The target is the DUF503 domain-containing protein from Proteiniclasticum sediminis; the sequence shown may be one domain of it.

Target: MIYAGVARIGLRAAYVRSLKEKRSIVLSLKTKVQHQFKVAVAEVEDLNQHQSIVVAVAAVSNERQRVEETLHHILDYIQDNFDVEIVREEINIEQF

Starting antibody Fv: VH: QVQLVQSGAEVKKPGESVKVSCKASGYTSTRYLLHWVRQAPGQGLEWMGWIWLDDSYTQYNEKFKGRVTITADKSTSTAYMELSSLRSEDTAVYYCARVVYDGDYWGQGTTVTVSS VL: DIQMTQSPSSLSASVGDRVTITCKASQNILNHAAWYQQKPGKAPKLLISSASRLQSGVPSRFSGSGSGTDFTLTISSLQPEDFATYFCQQDLALPYTFGQGTKVEIK

Every structure here is modelled, and every verdict on binding is computed from the modelled complex and its interface; nothing has been measured.

Problem: The incumbent is the starting design. H: marks the binder's heavy chain and L: its light chain, each numbered sequentially from its first residue; residues without a prefix belong to the target. The first variant carries one change in the third light-chain loop, L:L94V. Does trimming one carbon matter?

Solution: The predicted effect is negative, clearly but not drastically, so the incumbent stays. L:Leu94 packs on the target's Gln36, and L:Val94 still does. The contact survives in kind, so the likely reason is modest: a smaller side chain probably covers less of Gln36.

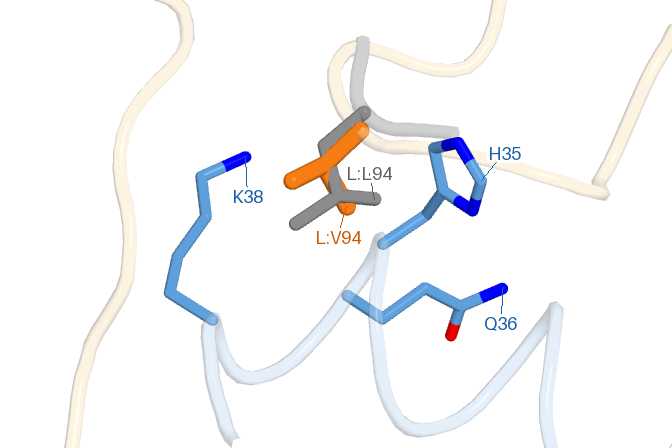
L:L94V, with the old side chain in gray, the new one in orange and the target's His35, Gln36 and Lys38 in blue. These views use one predicted model apiece and draw its polar contacts as dashes; only those that persist from model to model count as bonds in the text.

Problem: Keep the same incumbent and make three changes together: H:V100T in the third heavy-chain loop, L:H32D in the first light-chain loop, and L:L94V again. Two of them add polarity or charge. What happens?

Solution: Strongly negative is the predicted effect, and the incumbent holds. In it, H:Val100 packs on Asp80, while L:His32 packs on Ser28 and Lys32 and hydrogen-bonds to Thr31. The variant's modelled pose is too uncertain to show what replaces these contacts. An aspartate near Lys32 looks reasonable by charge, so the contacts don't explain the size of the loss, and the three changes can't be separated here.

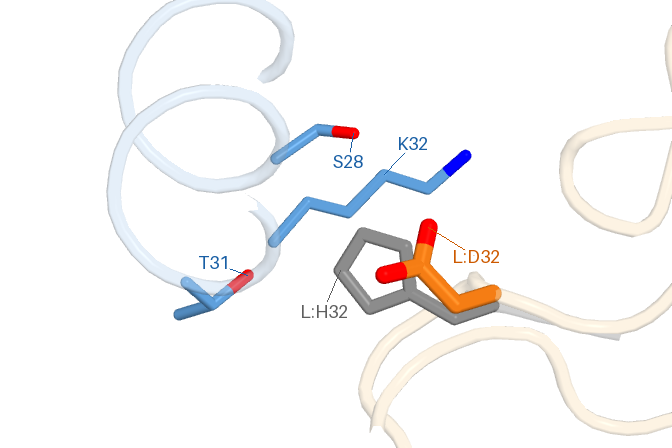
L:H32D from the triple variant, laid onto the earlier design's pose, near the target's Ser28, Thr31 and Lys32.

Problem: Now a single change to the incumbent, H:D102N, late in the third heavy-chain loop. It removes a negative charge and keeps nearly the same shape. Is that harmless?

Solution: No, the predicted effect is strongly negative, and the incumbent remains. Yet H:Asp102 has no steady contact with the target to lose, and the variant gives no pose reliable enough to read. The contacts leave this result unexplained.

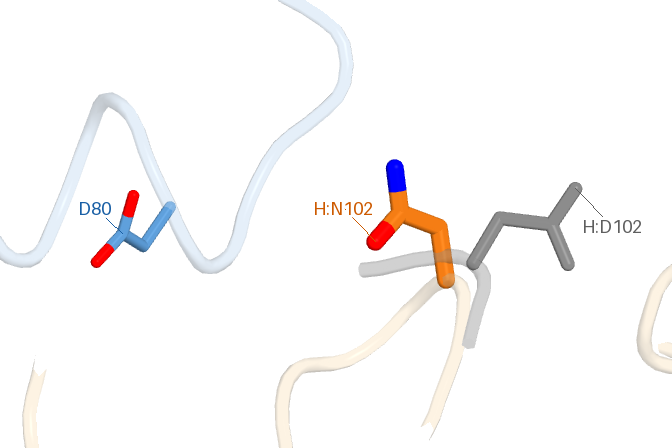
H:D102N, laid onto the earlier design's pose, with the target's Asp80.

Problem: In the first light-chain loop, L:L30Y swaps a compact greasy side chain for a large aromatic one. Does the extra size help the incumbent?

Solution: The predicted effect is neutral, so the incumbent is kept. L:Leu30 packs on Leu27 and Thr31; L:Tyr30 keeps only Thr31. Elsewhere, L:Asn31 gains a hydrogen bond to Ser28, while H:Arg31 no longer packs on Asp76. Small gains and losses may simply cancel.

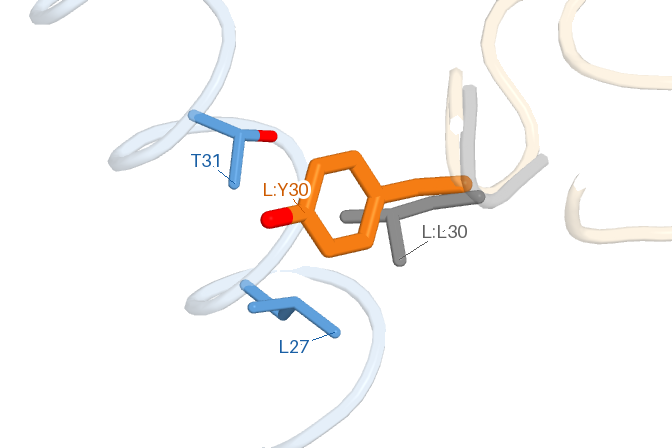
L:L30Y beside the target's Leu27 and Thr31.

Problem: Return to H:V100T and L:H32D, this time leaving L:Leu94 alone. Was the valine at L:94 what sank the triple variant?

Solution: Apparently not the valine alone, because the predicted effect is again strongly negative and the incumbent stays. The pair puts at risk the packing of H:Val100 on Asp80 and the contacts of L:His32 with Ser28, Thr31 and Lys32. Once more the model offers no dependable pose, so neither the new contacts nor the share of each change can be read.

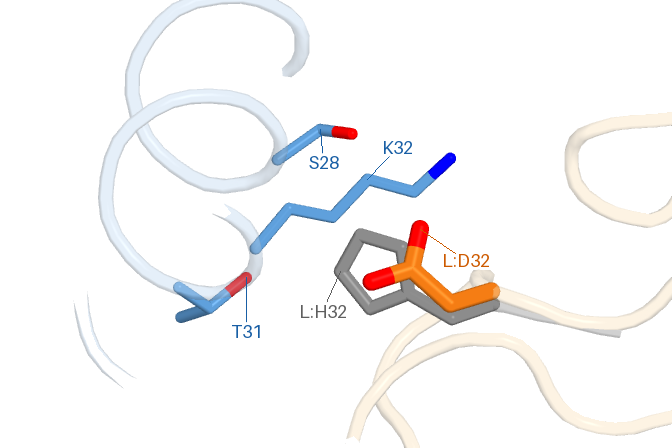
L:H32D from the double variant, laid onto the earlier design's pose, near the target's Ser28, Thr31 and Lys32.

Problem: The next variant of the incumbent pairs H:R31Y, in the first heavy-chain loop, with L:L30M. One change removes a positive charge; the other trades one greasy side chain for another. What should we expect?

Solution: A strongly negative predicted effect, with the incumbent unchanged. H:Arg31 packs on Asp76 and forms a salt bridge with it. Tyrosine carries no positive charge to replace that bridge, which may be part of the loss. L:Leu30 packs on Leu27 and Thr31, but the variant's uncertain pose hides what methionine does, and the pair leaves the blame shared.

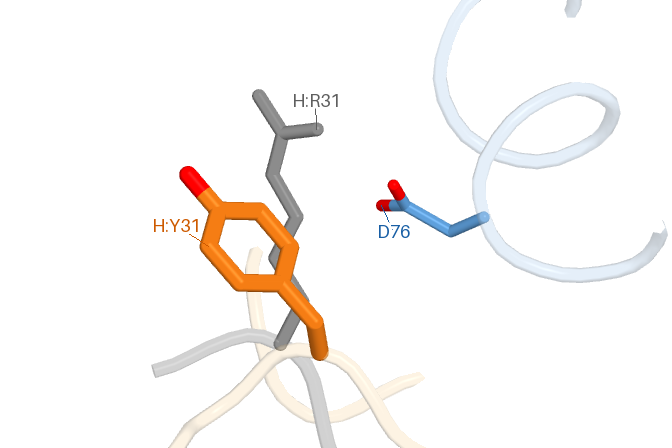
H:R31Y, laid onto the earlier design's pose, with the target's Asp76.

Problem: Try two larger swaps on the incumbent: H:Y57R in the second heavy-chain loop and L:L92F in the third light-chain loop. Can a new charge and a new ring find partners?

Solution: They find some, but the predicted effect is strongly negative and the incumbent stays. H:Tyr57 packs on His73, whereas H:Arg57 packs on Tyr15 and forms a salt bridge with Asp83. L:Leu92 packs on Thr31 and His35, with a backbone hydrogen bond to Gln36; L:Phe92 turns to Gln49 for both its packing and its backbone hydrogen bond. The binder has settled in a different pose, so a new salt bridge evidently doesn't make up for the old arrangement. Neither change can be singled out.

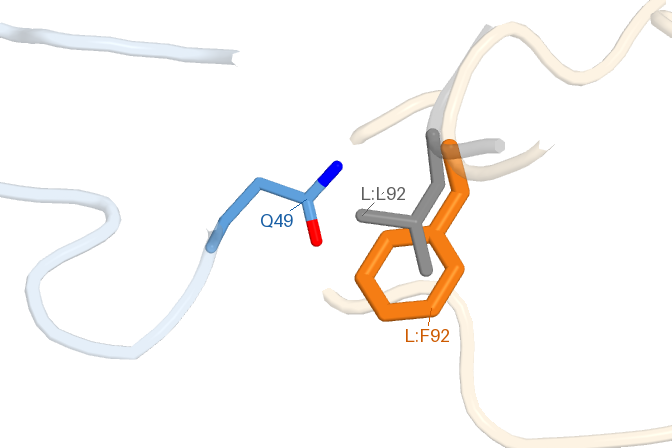
L:L92F, with the old binder laid onto the new pose, beside the target's Gln49.

Problem: A single change to the incumbent, H:W52L, replaces a tryptophan in the second heavy-chain loop with leucine. Both are hydrophobic. Is greasiness enough?

Solution: It isn't: the predicted effect is strongly negative, and the incumbent remains. H:Trp52 packs on His73, Asp76 and Tyr77 at once. Leucine is smaller and has no aromatic ring, so it probably can't cover all three. No trustworthy pose emerges for the variant, but here the loss belongs to one change alone.

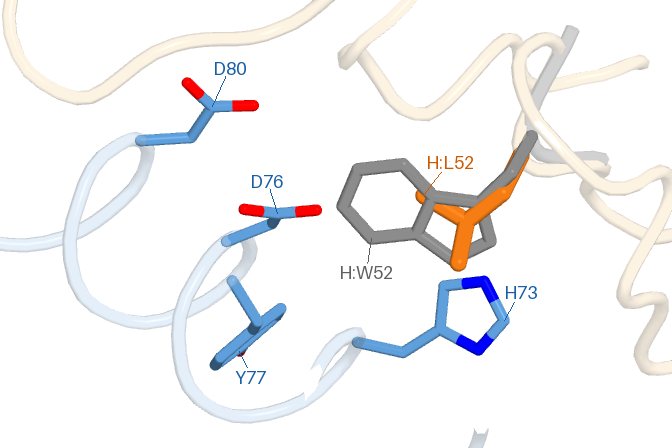
H:W52L, laid onto the earlier design's pose, with the target's His73, Asp76, Tyr77 and Asp80.

Problem: H:R31P and L:L92Y go into the incumbent together. What might a proline and a tyrosine do at these two positions?

Solution: The predicted effect is negative, and strongly so; the incumbent is kept. H:Arg31 supplies the salt bridge to Asp76, which uncharged proline cannot form. L:Leu92 packs on Thr31 and His35 and makes its backbone hydrogen bond to Gln36. The new pose is too poorly defined to say whether tyrosine keeps any of this, so the losing change can't be isolated.

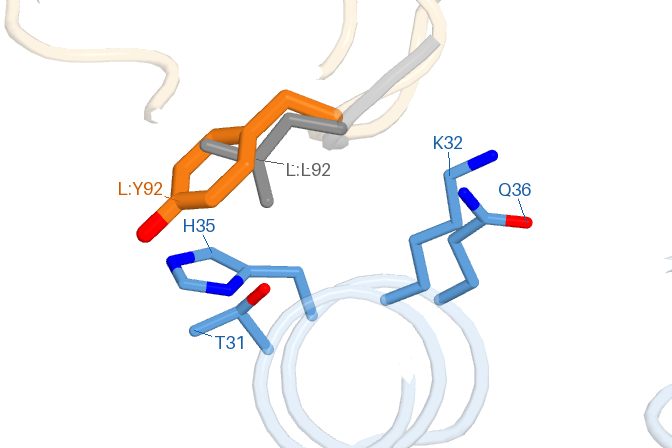
L:L92Y, laid onto the earlier design's pose, with the target's Thr31, Lys32, His35 and Gln36.

Problem: Next come three heavy-chain changes to the incumbent: H:R31P again, H:Y57L and H:V99L. Does adding greasy leucines offset the proline?

Solution: Nothing suggests it, since the predicted effect is strongly negative and the incumbent stays. The salt bridge from H:Arg31 to Asp76 is again given up, a plausible part of the cost. H:Tyr57 packs on His73, while H:Val99 only grazes Asn81. With no firm pose for the variant, the leucines' contacts are unknown and the three effects stay mixed.

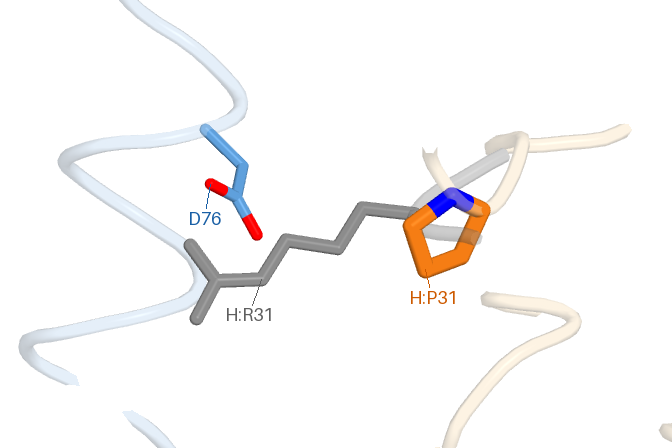
H:R31P, laid onto the earlier design's pose, with the target's Asp76.

Problem: Two tyrosines of the incumbent change together: H:Y57F in the second heavy-chain loop and H:Y101I in the third. Both lose a hydroxyl. Does the interface miss them?

Solution: The predicted effect is positive, and this variant becomes the incumbent. H:Phe57 packs on His73 as the tyrosine does. H:Ile101 keeps the backbone pairing with Asp80 and the packing on Asn81, Phe82 and Asp83. Around them, H:Trp50 gains packing on Gln36, and L:Leu92 trades His35 for Lys32, while L:His32 loses its hydrogen bond to Thr31. Since both positions work mainly by packing, less polar side chains may suit them better. How the gain divides between the two is unknown.

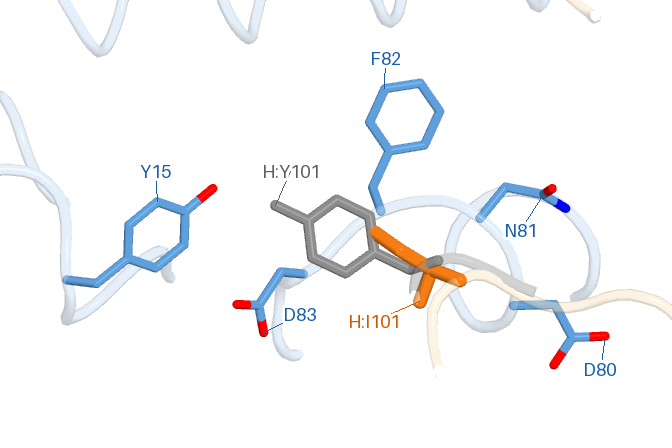
H:Y101I with the target's Tyr15, Asp80, Asn81, Phe82 and Asp83.

Problem: On this new incumbent, three changes already met go in together: H:V100T, H:D102N and L:H32D. Does the new background alter their fate?

Solution: This time the predicted effect is positive, and the variant is the new incumbent. H:Thr100 packs on Asp80, as valine does, and H:Asn102, like the aspartate, has no steady target contact. L:His32 packs on Lys32; L:Asp32 keeps that packing and adds a salt bridge to Lys32 and a hydrogen bond to Ser28. Opposite charges meeting at Lys32 may help. H:Trp52 also gains packing on Phe37, H:Asp55 packs on Glu69, and L:Leu92 leaves Lys32. Why these changes fail on the starting design and succeed together here is not something the contacts settle.

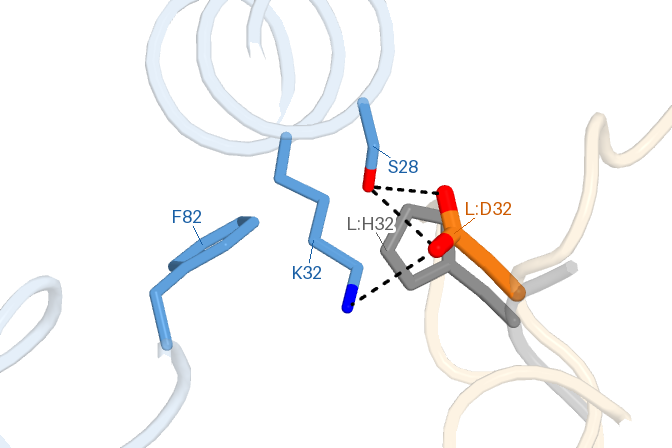
L:H32D with the target's Ser28, Lys32 and Phe82.

Problem: Three more positions of the incumbent change at once: H:Q59W in the second heavy-chain loop, H:R98N in the third, and L:L92N in the light chain's third. Can these contacts be rebuilt with different chemistry?

Solution: The predicted effect is strongly negative, so the incumbent stays. The side chain of H:Gln59 hydrogen-bonds to the backbone of Gln36; H:Trp59 packs on Lys38 instead. H:Arg98 has a salt bridge with Asp80, and uncharged H:Asn98 has no steady contact. L:Leu92 packs on Thr31, but L:Asn92 keeps only a backbone hydrogen bond, now to His35. H:Trp50 and H:Trp52 lose packing too. The lost charge pair is a likely contributor, though the changes remain entangled.

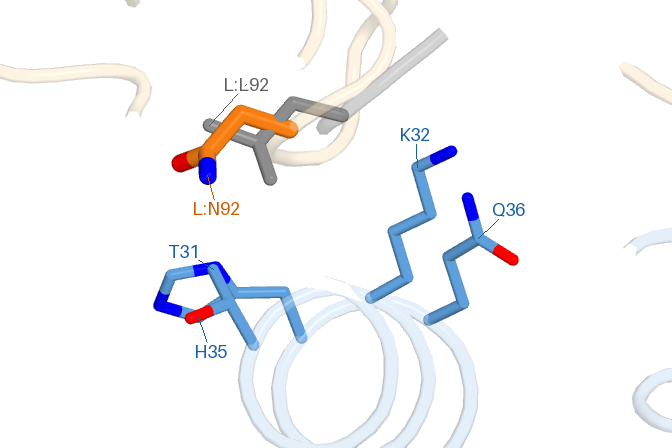
L:L92N with the target's Thr31, Lys32, His35 and Gln36.

Problem: A single change to the incumbent, H:D55E, lengthens an acidic side chain in the second heavy-chain loop by one carbon. Can so small a step matter?

Solution: It does, and the predicted effect is positive; the variant becomes the incumbent. H:Asp55 hydrogen-bonds to His73 but also sits close to Glu69, a like charge. H:Glu55 has no steady target contact, so easing that repulsion may be the benefit. Nearby, H:Ser56 gains a hydrogen bond to His73 and a backbone one to Arg66, and H:Leu33 packs on Tyr77. In exchange, H:Trp50 loses Phe37 and Tyr77, and L:Asp32 no longer packs on Lys32.

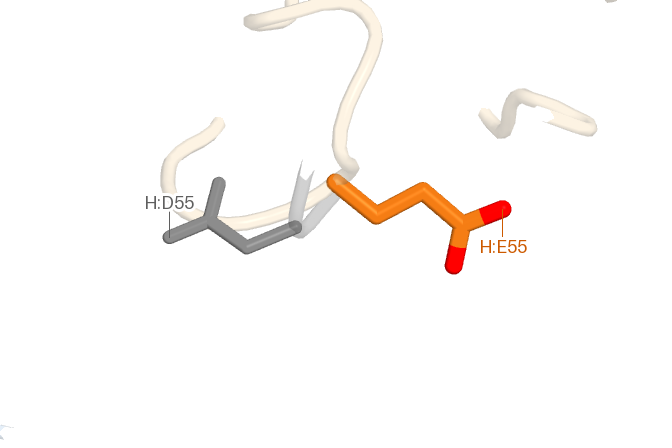
H:D55E, with the old binder laid onto the new pose and no target residue close enough to be drawn.

Problem: Now H:D54N and H:T100S go into the incumbent. Each is a near match in size. Are near matches good enough?

Solution: Not by the models: the predicted effect is strongly negative, and the incumbent holds. H:Asp54 hydrogen-bonds to His73, while H:Asn54 hardly makes contact with it. H:Ser100 packs on Asp80 just as threonine does. H:Ser56 loses both its hydrogen bonds, and H:Glu55 comes back near Glu69. Weakening the polar contacts around His73 probably hurts, but the serine can't be cleared.

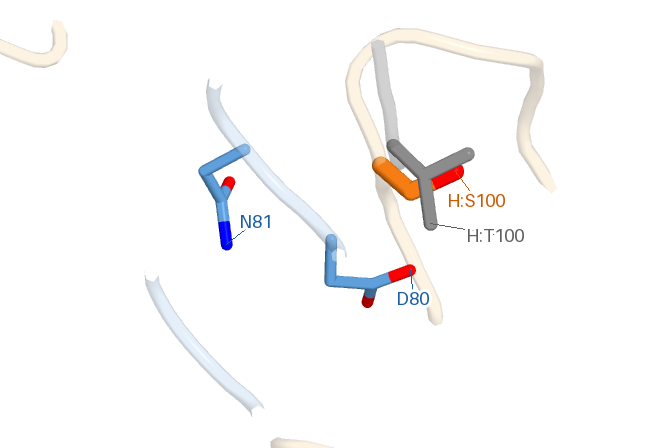
H:T100S with the target's Asp80 and Asn81.

Problem: Take the same acidic position the other way, with H:D54E, and add H:F57Y to the incumbent. Does keeping the charge, and restoring a hydroxyl, work?

Solution: The incumbent survives again, for the predicted effect is strongly negative. H:Glu54 loses the hydrogen bond to His73 and has no steady contact, although H:Glu55 picks one up. H:Phe57 packs on Phe37, Arg66, Thr70 and His73; H:Tyr57 keeps just Phe37 and His73. H:Leu33 also leaves Tyr77. Shrunken packing around position 57 may contribute, with the two changes unseparated.

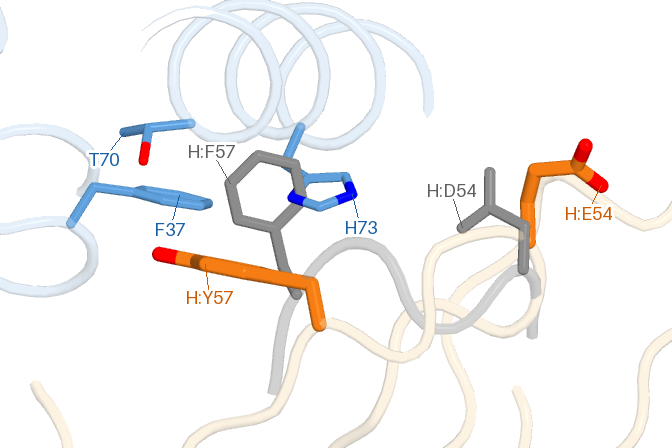
H:F57Y and H:D54E, with the old binder laid onto the new pose, beside the target's Phe37, Thr70 and His73.

Problem: Suppose the incumbent takes on polarity in two heavy-chain loops, through H:L33Y and H:F57Q. Do new hydrogen bonds pay for lost grease?

Solution: They don't appear to; the predicted effect is strongly negative and the incumbent stays. H:Leu33 packs on Tyr77, and H:Tyr33 does too, adding packing and a hydrogen bond to His73. H:Gln57 also hydrogen-bonds to His73 but gives up the packing of H:Phe57 on Phe37, Arg66, Thr70 and His73. H:Trp52 loses Phe37 and Tyr77 as well. Losing hydrophobic packing is the likelier cost, though the pair is not resolved.

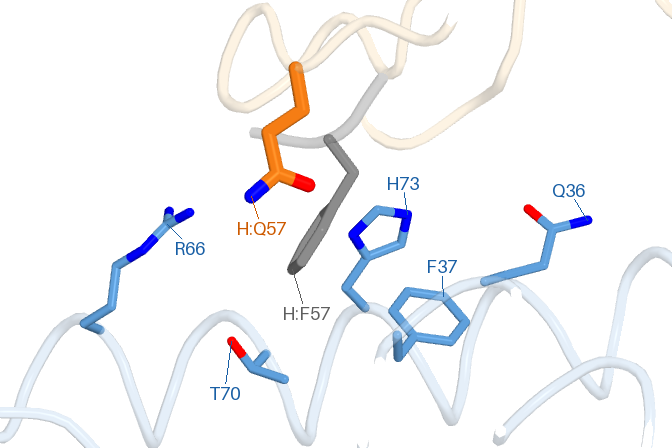
H:F57Q with the target's Gln36, Phe37, Arg66, Thr70 and His73.

Problem: One variant spreads three changes across the incumbent: H:R31N, H:T100Y and L:Y96L. Which contacts survive?

Solution: Few of the important ones, and the predicted effect is strongly negative, leaving the incumbent in place. H:Arg31 packs on His73 and bridges to Asp76; uncharged H:Asn31 barely reaches either. H:Tyr100 still packs on Asp80, but neighbouring H:Ile101 no longer does. L:Tyr96 hydrogen-bonds to Gln36, which L:Leu96 cannot do through its side chain. Losing these polar links is a fair suspect, shared among three changes.

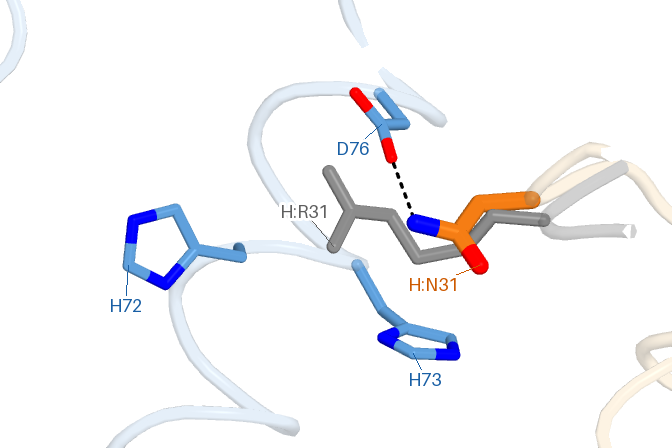
H:R31N with the target's His72, His73 and Asp76.

The overall best is therefore the variant that added H:D55E, carrying H:Y57F, H:Y101I, H:V100T, H:D102N and L:H32D as well. Against the starting design, its predicted effect is strongly positive.

Best design: VH: QVQLVQSGAEVKKPGESVKVSCKASGYTSTRYLLHWVRQAPGQGLEWMGWIWLDESFTQYNEKFKGRVTITADKSTSTAYMELSSLRSEDTAVYYCARVTINGDYWGQGTTVTVSS VL: DIQMTQSPSSLSASVGDRVTITCKASQNILNDAAWYQQKPGKAPKLLISSASRLQSGVPSRFSGSGSGTDFTLTISSLQPEDFATYFCQQDLALPYTFGQGTKVEIK

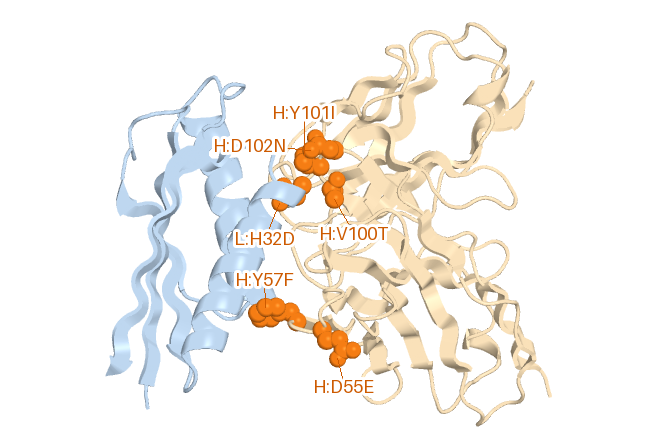
The whole final complex, with the target in pale blue, the binder in pale orange and the side chains that differ from the start as orange spheres.

What does this target want from a binder? The predictions favor a hydrophobic, largely aromatic centre on the heavy chain. H:Trp52 spans Phe37, His73, Asp76 and Tyr77, and its replacement by leucine is costly on its own. Phenylalanine looks best at H:57, where arginine, leucine, glutamine and a return to tyrosine all sit in losing variants, each alongside other changes. Isoleucine serves at H:101, again on the evidence of a pair.

Around that centre, the predictions favor charges matched to the target's: arginine at H:31 for Asp76 and at H:98 for Asp80, and aspartate at L:32 for Lys32, the last only in the later background. Every replacement of H:Arg31 loses, though never alone. Aspartate at H:54 holds His73, and neither asparagine nor glutamate fares well there, in pairs. Glutamine at H:59 and tyrosine at L:96 both reach Gln36 through hydrogen bonds; each has been replaced only within a losing trio.

On the light chain, leucine is favored at L:92 and L:94, with only the second tested alone, while L:30 tolerates tyrosine. What to avoid is an acid held close to Glu69, as H:Asp55 is, along with trading broad packing for a lone hydrogen bond. Finally, threonine at H:100, asparagine at H:102 and aspartate at L:32 deserve caution: they fail in variants of the starting design and succeed together later, so their value seems to depend on the rest of the binder.